Interviewer: How does a binder grip a surface where hydrophobic side chains lie among glutamates, whose charges are costly to take out of water? That is the problem at this site on a bacterial cupin type-2 domain-containing protein.

The target sequence is: MSGYSINIEEKTLAGNNFREVLYTTKRSQLVIMTLQPGEEIGLEHHDGHDQFIRVEAGEGVALLDGEEHKLEDGVAVVIPAGTEHNVINTSKTEPMRLYTLYTPPEHPDGIIHATKAEADEYERQHGH

The starting nanobody is: QVQLVESGGGSVQAGGSLRLSCAASGVVSILDRMGWFRQAPGKQREFVAAIYLEVGKTYYADSVKGRFTITRDNAKNTMYLQMDSLKPEDTAVYYCNAVRWINADSPEKYWGQGTQVTVSS

Predicted complex (target, then binder):
Amino acid sequence: MSGYSINIEEKTLAGNNFREVLYTTKRSQLVIMTLQPGEEIGLEHHDGHDQFIRVEAGEGVALLDGEEHKLEDGVAVVIPAGTEHNVINTSKTEPMRLYTLYTPPEHPDGIIHATKAEADEYERQHGH
Amino acid sequence: QVQLVESGGGSVQAGGSLRLSCAASGVVSILDRMGWFRQAPGKQREFVAAIYLEVGKTYYADSVKGRFTITRDNAKNTMYLQMDSLKPEDTAVYYCNAVRWINADSPEKYWGQGTQVTVSS
Repeated sequence: MSGYSINIEEKTLAGNNFREVLYTTKRSQLVIMTLQPGEEIGLEHHDGHDQFIRVEAGEGVALLDGEEHKLEDGVAVVIPAGTEHNVINTSKTEPMRLYTLYTPPEHPDGIIHATKAEADEYERQHGH
Repeated sequence: QVQLVESGGGSVQAGGSLRLSCAASGVVSILDRMGWFRQAPGKQREFVAAIYLEVGKTYYADSVKGRFTITRDNAKNTMYLQMDSLKPEDTAVYYCNAVRWINADSPEKYWGQGTQVTVSS
């Protein structure tokens, strides 16, 4: 495959889907996410995946094995495999917009979940 | 600039309940998160529960999940910890805590004086 390039800042800032997979290889998966005010990704861990997160806009908190890490524009978070984590938008008014890289891929290629509810429904149906 | 005062501690038999209060005063509008920590004799201070003030989301330590409930009365600037099904291992000094993030690297932390909770078997 020839690869993929995009202005990730512009793409992330223009997004409005809870989760949108942009590009998937055998070893990497680029995803953008928008958390509406008060939304959260949800408490989880990935035994076989590291996850990089970069916040392009918004404010919130990442919980990593119960430790709080403040999120704001420009913050990067690296989540090692096995770390229990959550990401919470702590603003009542503003979305949090972030992109993430899974190593290796976590989600089906090309999947889009417009809302948290759609993402939760998908995971319920597929045994996650 | 922010003061936190706990109340409601005391002695109770195992299986009992207590409700702790934390009154916040001063420039409370700057606070991002309030919560409870506890410290038993000879142990390090440990996290119990937190509430993110703008959105009302709560988070609990595994050891208290399902037994403790954190709530807030915005009108009174008071946070509560309802402690049910208490066990002797819940015996500790409970501290009210609050955080303001100036930025991701610069938290300001505020602590109350602590209130003793004793659970006898």

Designer: Every structure here is modelled and every outcome is a prediction, not a measurement. Numbering runs sequentially along each chain, without an antibody scheme. Mutations are always in the binder, and the residues they contact belong to the target.

Interviewer: Consider E54A with K57N, in CDR2. E54 lies against S91 and K92, hydrogen-bonds to the K92 backbone and sits near the like charge of E59. K57 forms a salt bridge with E40. Does this step raise, lower or preserve binding?

Designer: It raises predicted binding and becomes the running best. A54 only grazes T90 and K92, while N57 hydrogen-bonds to E40 and the G38 backbone and rests on I88. Binder Y52 also reaches I88, though binder D62 now approaches the like-charged E84. Relief of repulsion at 54 and a closer fit at 57 could both contribute.

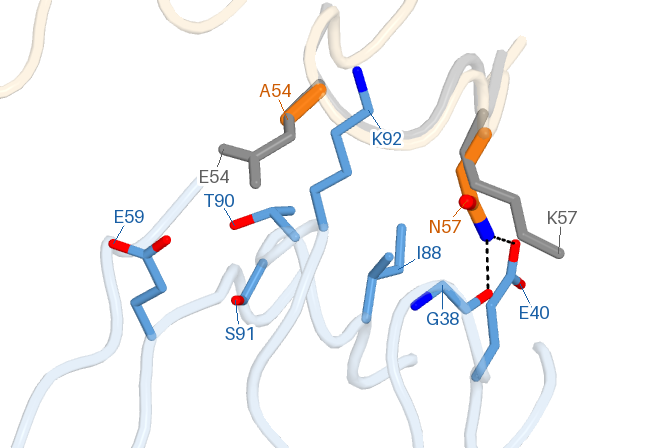
E54A and K57N near target G38, E40, E59, I88 and K92, with old side chains gray, new ones orange and target residues blue. Throughout, dashed lines are the polar contacts of just the one model drawn; the description keeps to bonds found in a majority of the models.

Interviewer: Y52 covers V61, E68, I88 and T90 and hydrogen-bonds to E68. Would Y52L be worth keeping?

Designer: Not especially; predicted binding barely changes, so tyrosine stays. Leucine retains V61, I88 and T90, while binder Y59 takes up a hydrogen bond to E68, which may compensate for the lost hydroxyl.

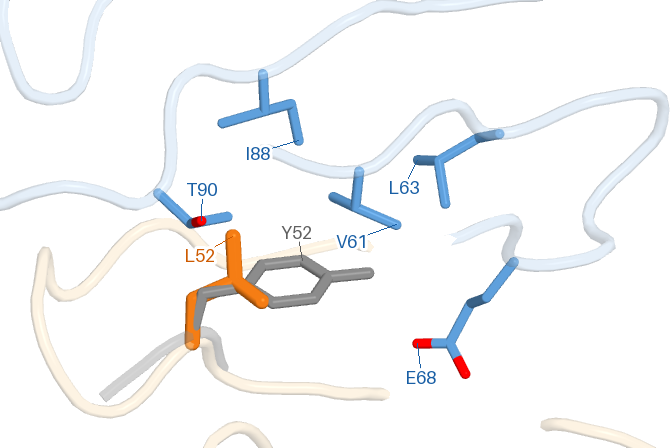
Y52L among target V61, L63, E68, I88 and T90.

Interviewer: In the running best, Y59 leans on L63 and G66. Does Y59F impair binding?

Designer: No; modelled binding is left about the same, and the mutation is not kept. Phenylalanine holds L63 but leaves G66. The hydroxyl seems dispensable in this background.

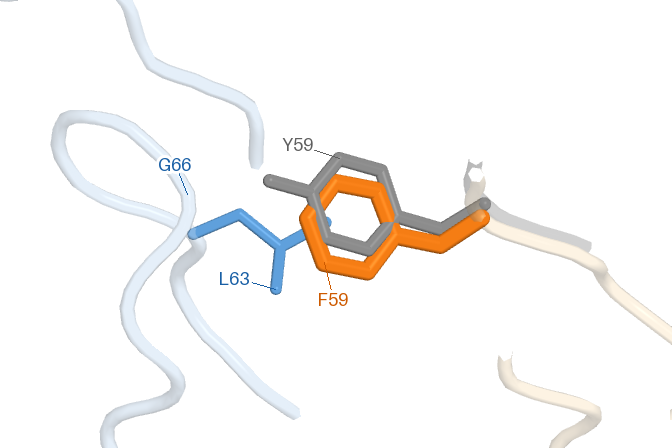
Y59F beside target L63 and G66.

Interviewer: Would Y52S, replacing the ring over V61, E68, I88 and T90, bind better or worse than the running best?

Designer: Far worse, by prediction, so it is dropped. No reliable binding arrangement emerges. Since leucine is tolerated, serine is probably too small and polar to cover that largely hydrophobic patch.

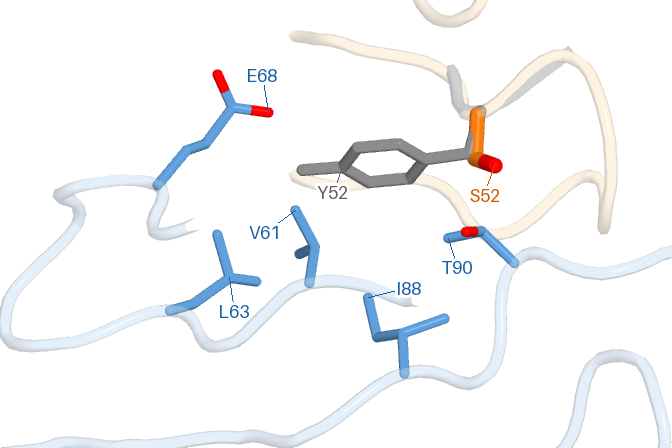
Y52S, laid onto the earlier design's pose, with target V61, E68, I88 and T90.

Interviewer: Y52L with Y59P changes that same ring and the one on L63 and G66. Which bin: stronger binder, weaker binder or no change?

Designer: A much weaker predicted binder, with no trustworthy pose, and both tyrosines stay. Y52L alone is neutral, so suspicion falls on proline, which removes an aromatic ring and may distort the backbone.

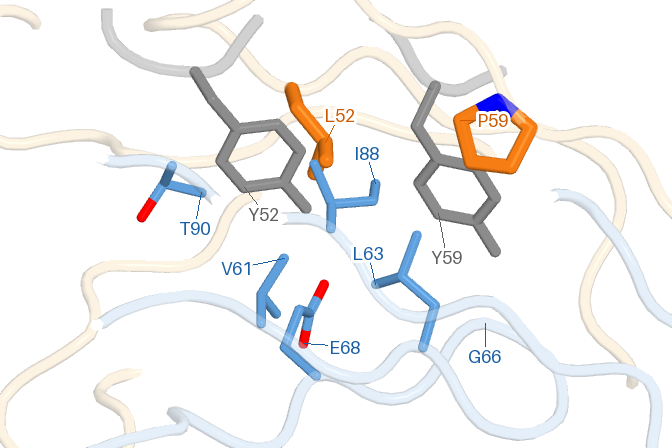
Y52L and Y59P with target V61, L63, G66, E68, I88 and T90.

Interviewer: Consider V55Q with A104Y. V55 sits against G38 and T90. A104, in CDR3, touches K70 and E72, and its backbone hydrogen-bonds to E72. Is binding raised, lowered or preserved?

Designer: Predicted binding is sharply lowered, and the pair is discarded. The binder cannot be placed with confidence. Either larger side chain might crowd a close contact, but this step cannot say which.

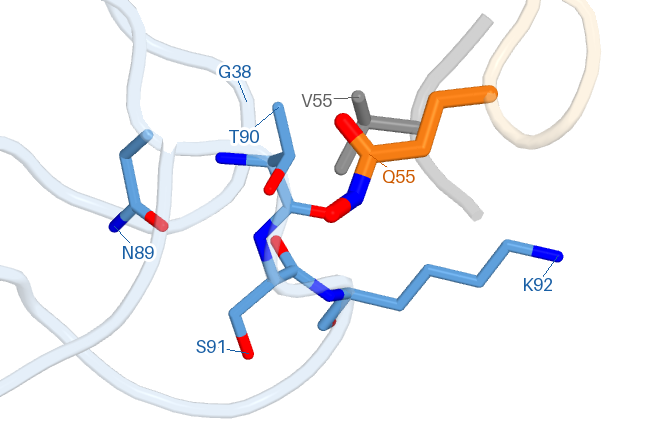
V55Q near target G38, T90 and S91.

Interviewer: Take Y52F with V99K. Y52 bonds to E68 through its hydroxyl, while V99, in CDR3, has no lasting contact. Would these be worth keeping?

Designer: Yes, computed binding improves, making this the running best. F52 still covers V61, I88 and T90, K99 forms a salt bridge with E68, and binder Y59 leaves G66 to hydrogen-bond to E68. The gain plausibly comes from giving the glutamate a further positive partner while preserving hydrophobic cover, though neither mutation is isolated.

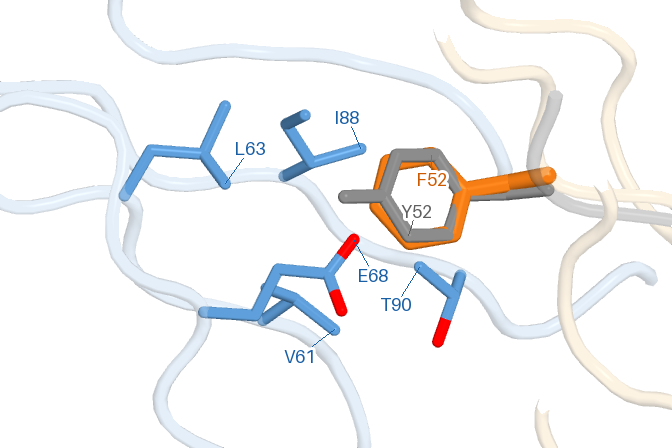
Y52F among target V61, L63, E68, I88 and T90.

Interviewer: F52A with K99Y replaces both the ring on V61, I88 and T90 and the lysine paired with E68. Does that impair binding?

Designer: Yes, severely in the prediction, so F52 and K99 remain. There is no dependable pose to inspect. Lost hydrophobic bulk, lost charge pairing or both could be responsible.

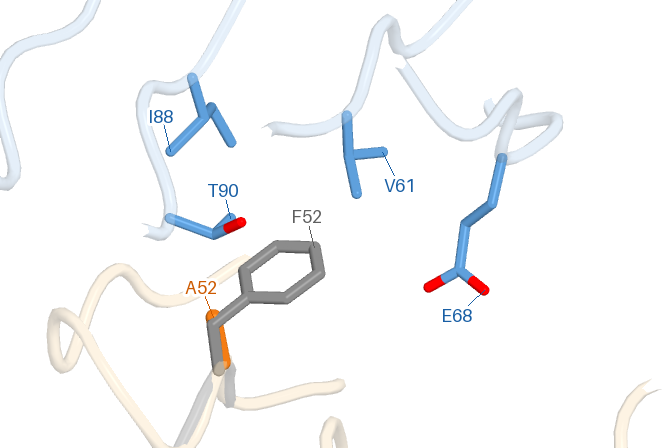
F52A, laid onto the earlier design's pose, with target V61, E68, I88 and T90.

Interviewer: D105, in CDR3, makes no consistent contact. Would D105N bind better or worse?

Designer: Neither; it is expected to bind about the same and is not adopted. Asparagine finds no steady partner either, suggesting that this charge matters little to the interface.

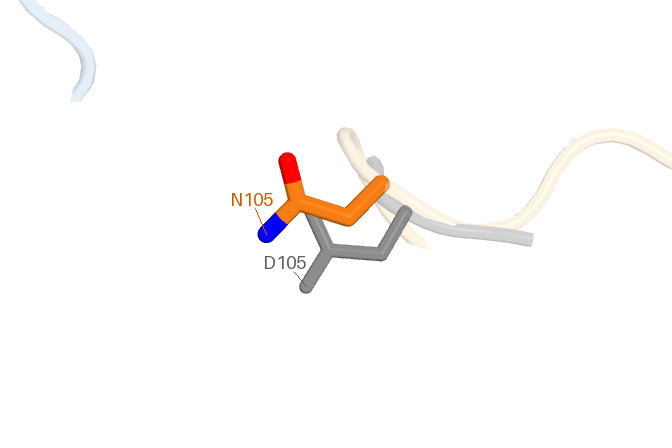
D105N, with no target residue near enough to draw.

Interviewer: Now sort A54D with N57V: stronger, weaker or no change? A54 brushes T90 and K92, and N57 bonds to E40 and the G38 backbone while touching I88.

Designer: Much weaker in the model, and set aside. The binder shifts, bringing its F47 onto L63, G66 and E68, while its F52 loses I88 and its V55 loses G38 and T90. V57 meets T90, and D54 skims K92. Valine's side chain cannot hydrogen-bond, and aspartate restores a negative charge at 54; either may unsettle CDR2.

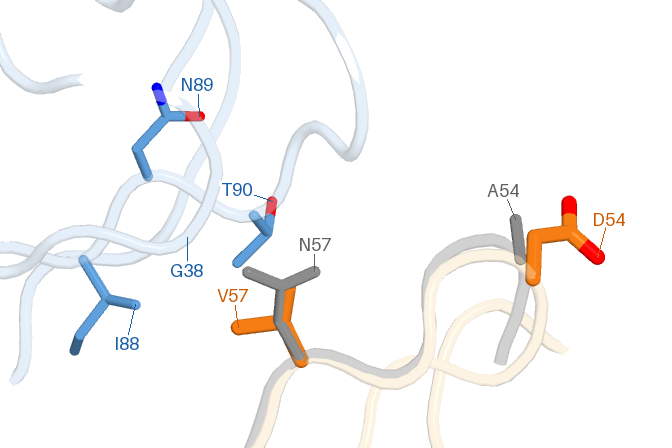
N57V and A54D, with the old binder laid onto the new pose, near target G38, I88, N89 and T90.

Interviewer: Consider R33S with W101Y. R33, in CDR1, forms a salt bridge with E68, and W101, in CDR3, spans V61, E68 and K70. Do they raise, lower or preserve binding?

Designer: They lower predicted binding greatly and are not kept. Both new residues hydrogen-bond to E68, and Y101 touches the same residues as tryptophan, but binder A104 no longer lies against K70 and E72. Neutral hydrogen bonds may be a poor exchange for a salt bridge, or the smaller ring may cover less surface.

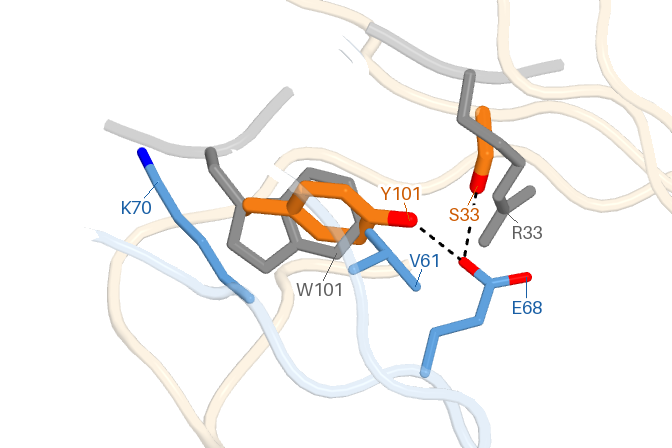
W101Y and R33S with target V61, E68 and K70.

Interviewer: V55 now contacts G38, T90 and S91, while Y59 touches L63 and hydrogen-bonds to E68. Would V55I with Y59F be worth adopting?

Designer: No, predicted binding declines steeply, leaving no convincing pose. Y59F is neutral alongside Y52, but with F52 it removes a bond to E68, so the hydroxyl may now matter. Isoleucine could equally be too bulky at 55.

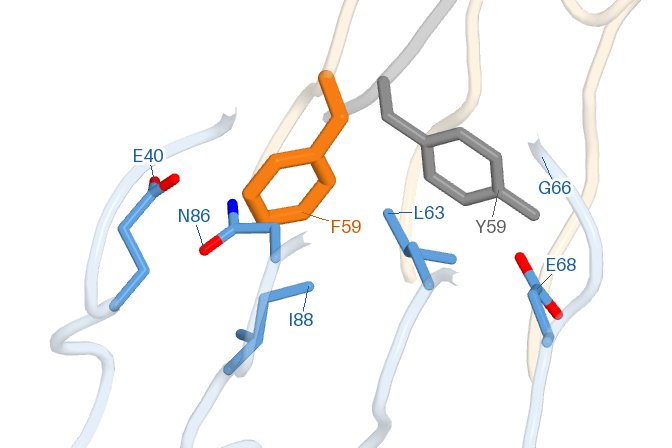
Y59F near target L63, G66, E68 and I88.

Interviewer: P107, in CDR3, has no stable contact with the target. Does P107Y impair binding?

Designer: No, it improves predicted binding and joins the running best. Tyrosine makes no stable contact either, so the contacts do not explain the gain. An effect on loop shape is only a guess.

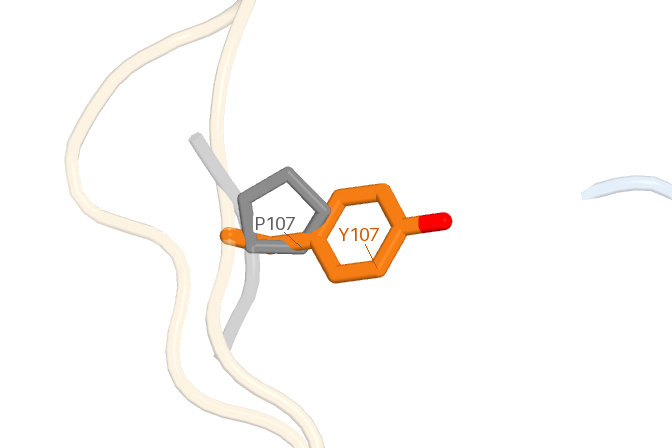
P107Y, with no target residue near enough to draw.

Interviewer: Would V55R with N103L bind better or worse than the running best? V55 rests on G38 and T90, and N103 just reaches K70 and E72.

Designer: Far worse as computed, with no credible placement, so neither is kept. Again a larger residue at 55 accompanies a heavy loss. That suggests limited room, although a second mutation clouds each case.

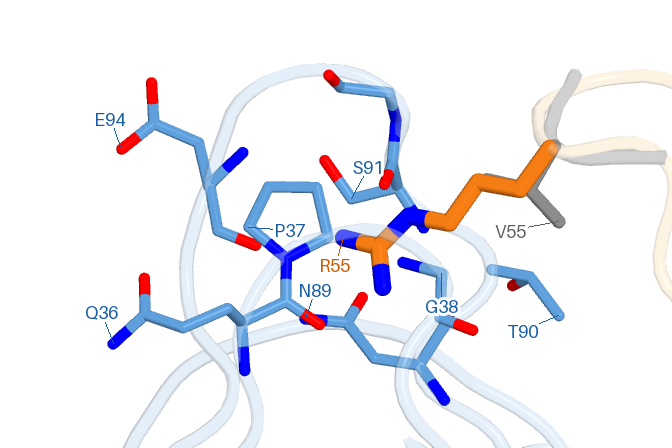
V55R, laid onto the earlier design's pose, near target G38, T90, S91 and K92.

Interviewer: F52 covers V61, I88 and T90. Does F52L belong under stronger, weaker or no change?

Designer: Weaker, by prediction, so phenylalanine stays. Leucine touches the same residues, and binder Y59 gains I88, so the contacts alone give no reason. Leucine matches tyrosine in the earlier background; perhaps a flat ring without a hydroxyl fits best in this one.

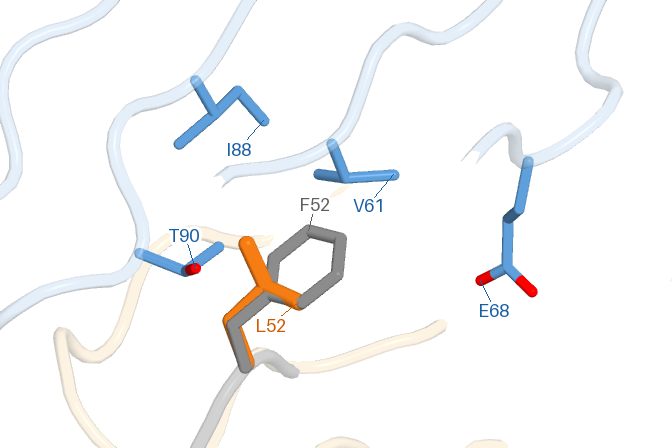
F52L with target V61, E68, I88 and T90.

Interviewer: Consider Y59L with N103L. Y59 lies on L63 and bonds to E68, while N103 lightly contacts K70 and E72. Is binding raised, lowered or preserved?

Designer: Expected binding falls a long way, and the pair is dropped. The pose is too uncertain to read. Losing the tyrosine's ring and hydroxyl is a plausible cause, but N103L appears in another heavy loss and cannot be cleared.

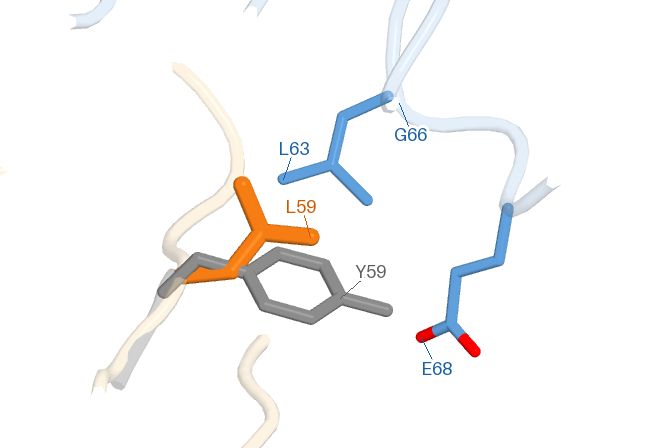
Y59L beside target L63, G66 and E68.

Interviewer: N57 engages G38, E40 and I88, and Y59 engages L63 and E68. Would N57R with Y59T be worth keeping?

Designer: No, modelled binding declines greatly. R57 keeps the G38 backbone bond and the I88 contact and forms a salt bridge with E40. T59 retains only L63. Losing E68 may outweigh the new charge pair, or a long side chain may suit 57 less well.

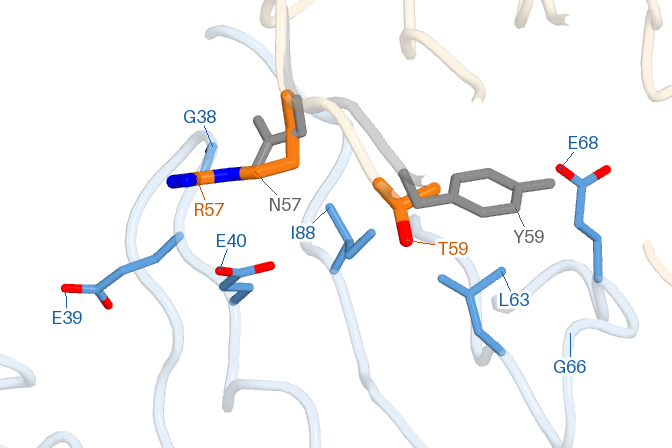
N57R and Y59T with target G38, E40, L63, E68 and I88.

Interviewer: Which design is best overall?

Designer: The one carrying Y52F, E54A, K57N, V99K and P107Y. It is predicted to bind far better than the start, with a confidently modelled interface.

Its sequence is: QVQLVESGGGSVQAGGSLRLSCAASGVVSILDRMGWFRQAPGKQREFVAAIFLAVGNTYYADSVKGRFTITRDNAKNTMYLQMDSLKPEDTAVYYCNAKRWINADSYEKYWGQGTQVTVSS

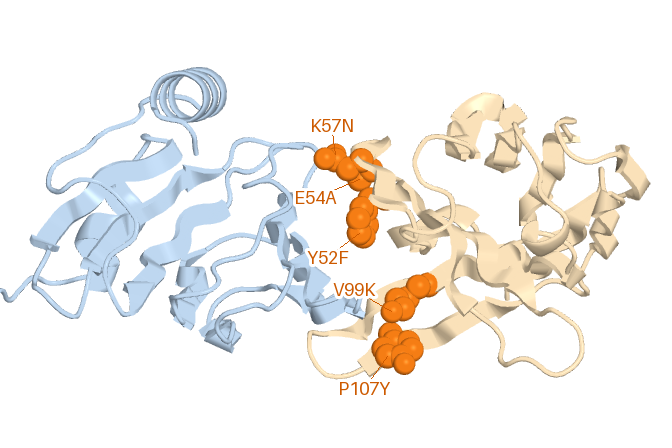
The whole final complex, with the target pale blue, the binder pale orange and side chains that differ from the start as orange spheres.

Interviewer: What does this target want from a binder?

Designer: The predictions favor surrounding target E68 with positive charges and a hydrogen-bond donor, here binder R33, K99 and Y59. Beside these they favor hydrophobic cover: binder F52 over target V61, I88 and T90, and binder W101 over target V61, E68 and K70.

Toward the target's loops, they favor compact binder residues: alanine at 54, valine at 55, and asparagine at 57 to bond with target G38 and E40. Binder A104 holds target E72 through its backbone, and tyrosine at 107 helps for reasons the contacts do not show.

They disfavor a small side chain at binder position 52. With less certainty, because the mutations come in pairs, they also argue against enlarging 55, putting an acid at 54, removing the aromatic ring at 59, or taking a positive partner away from target E68.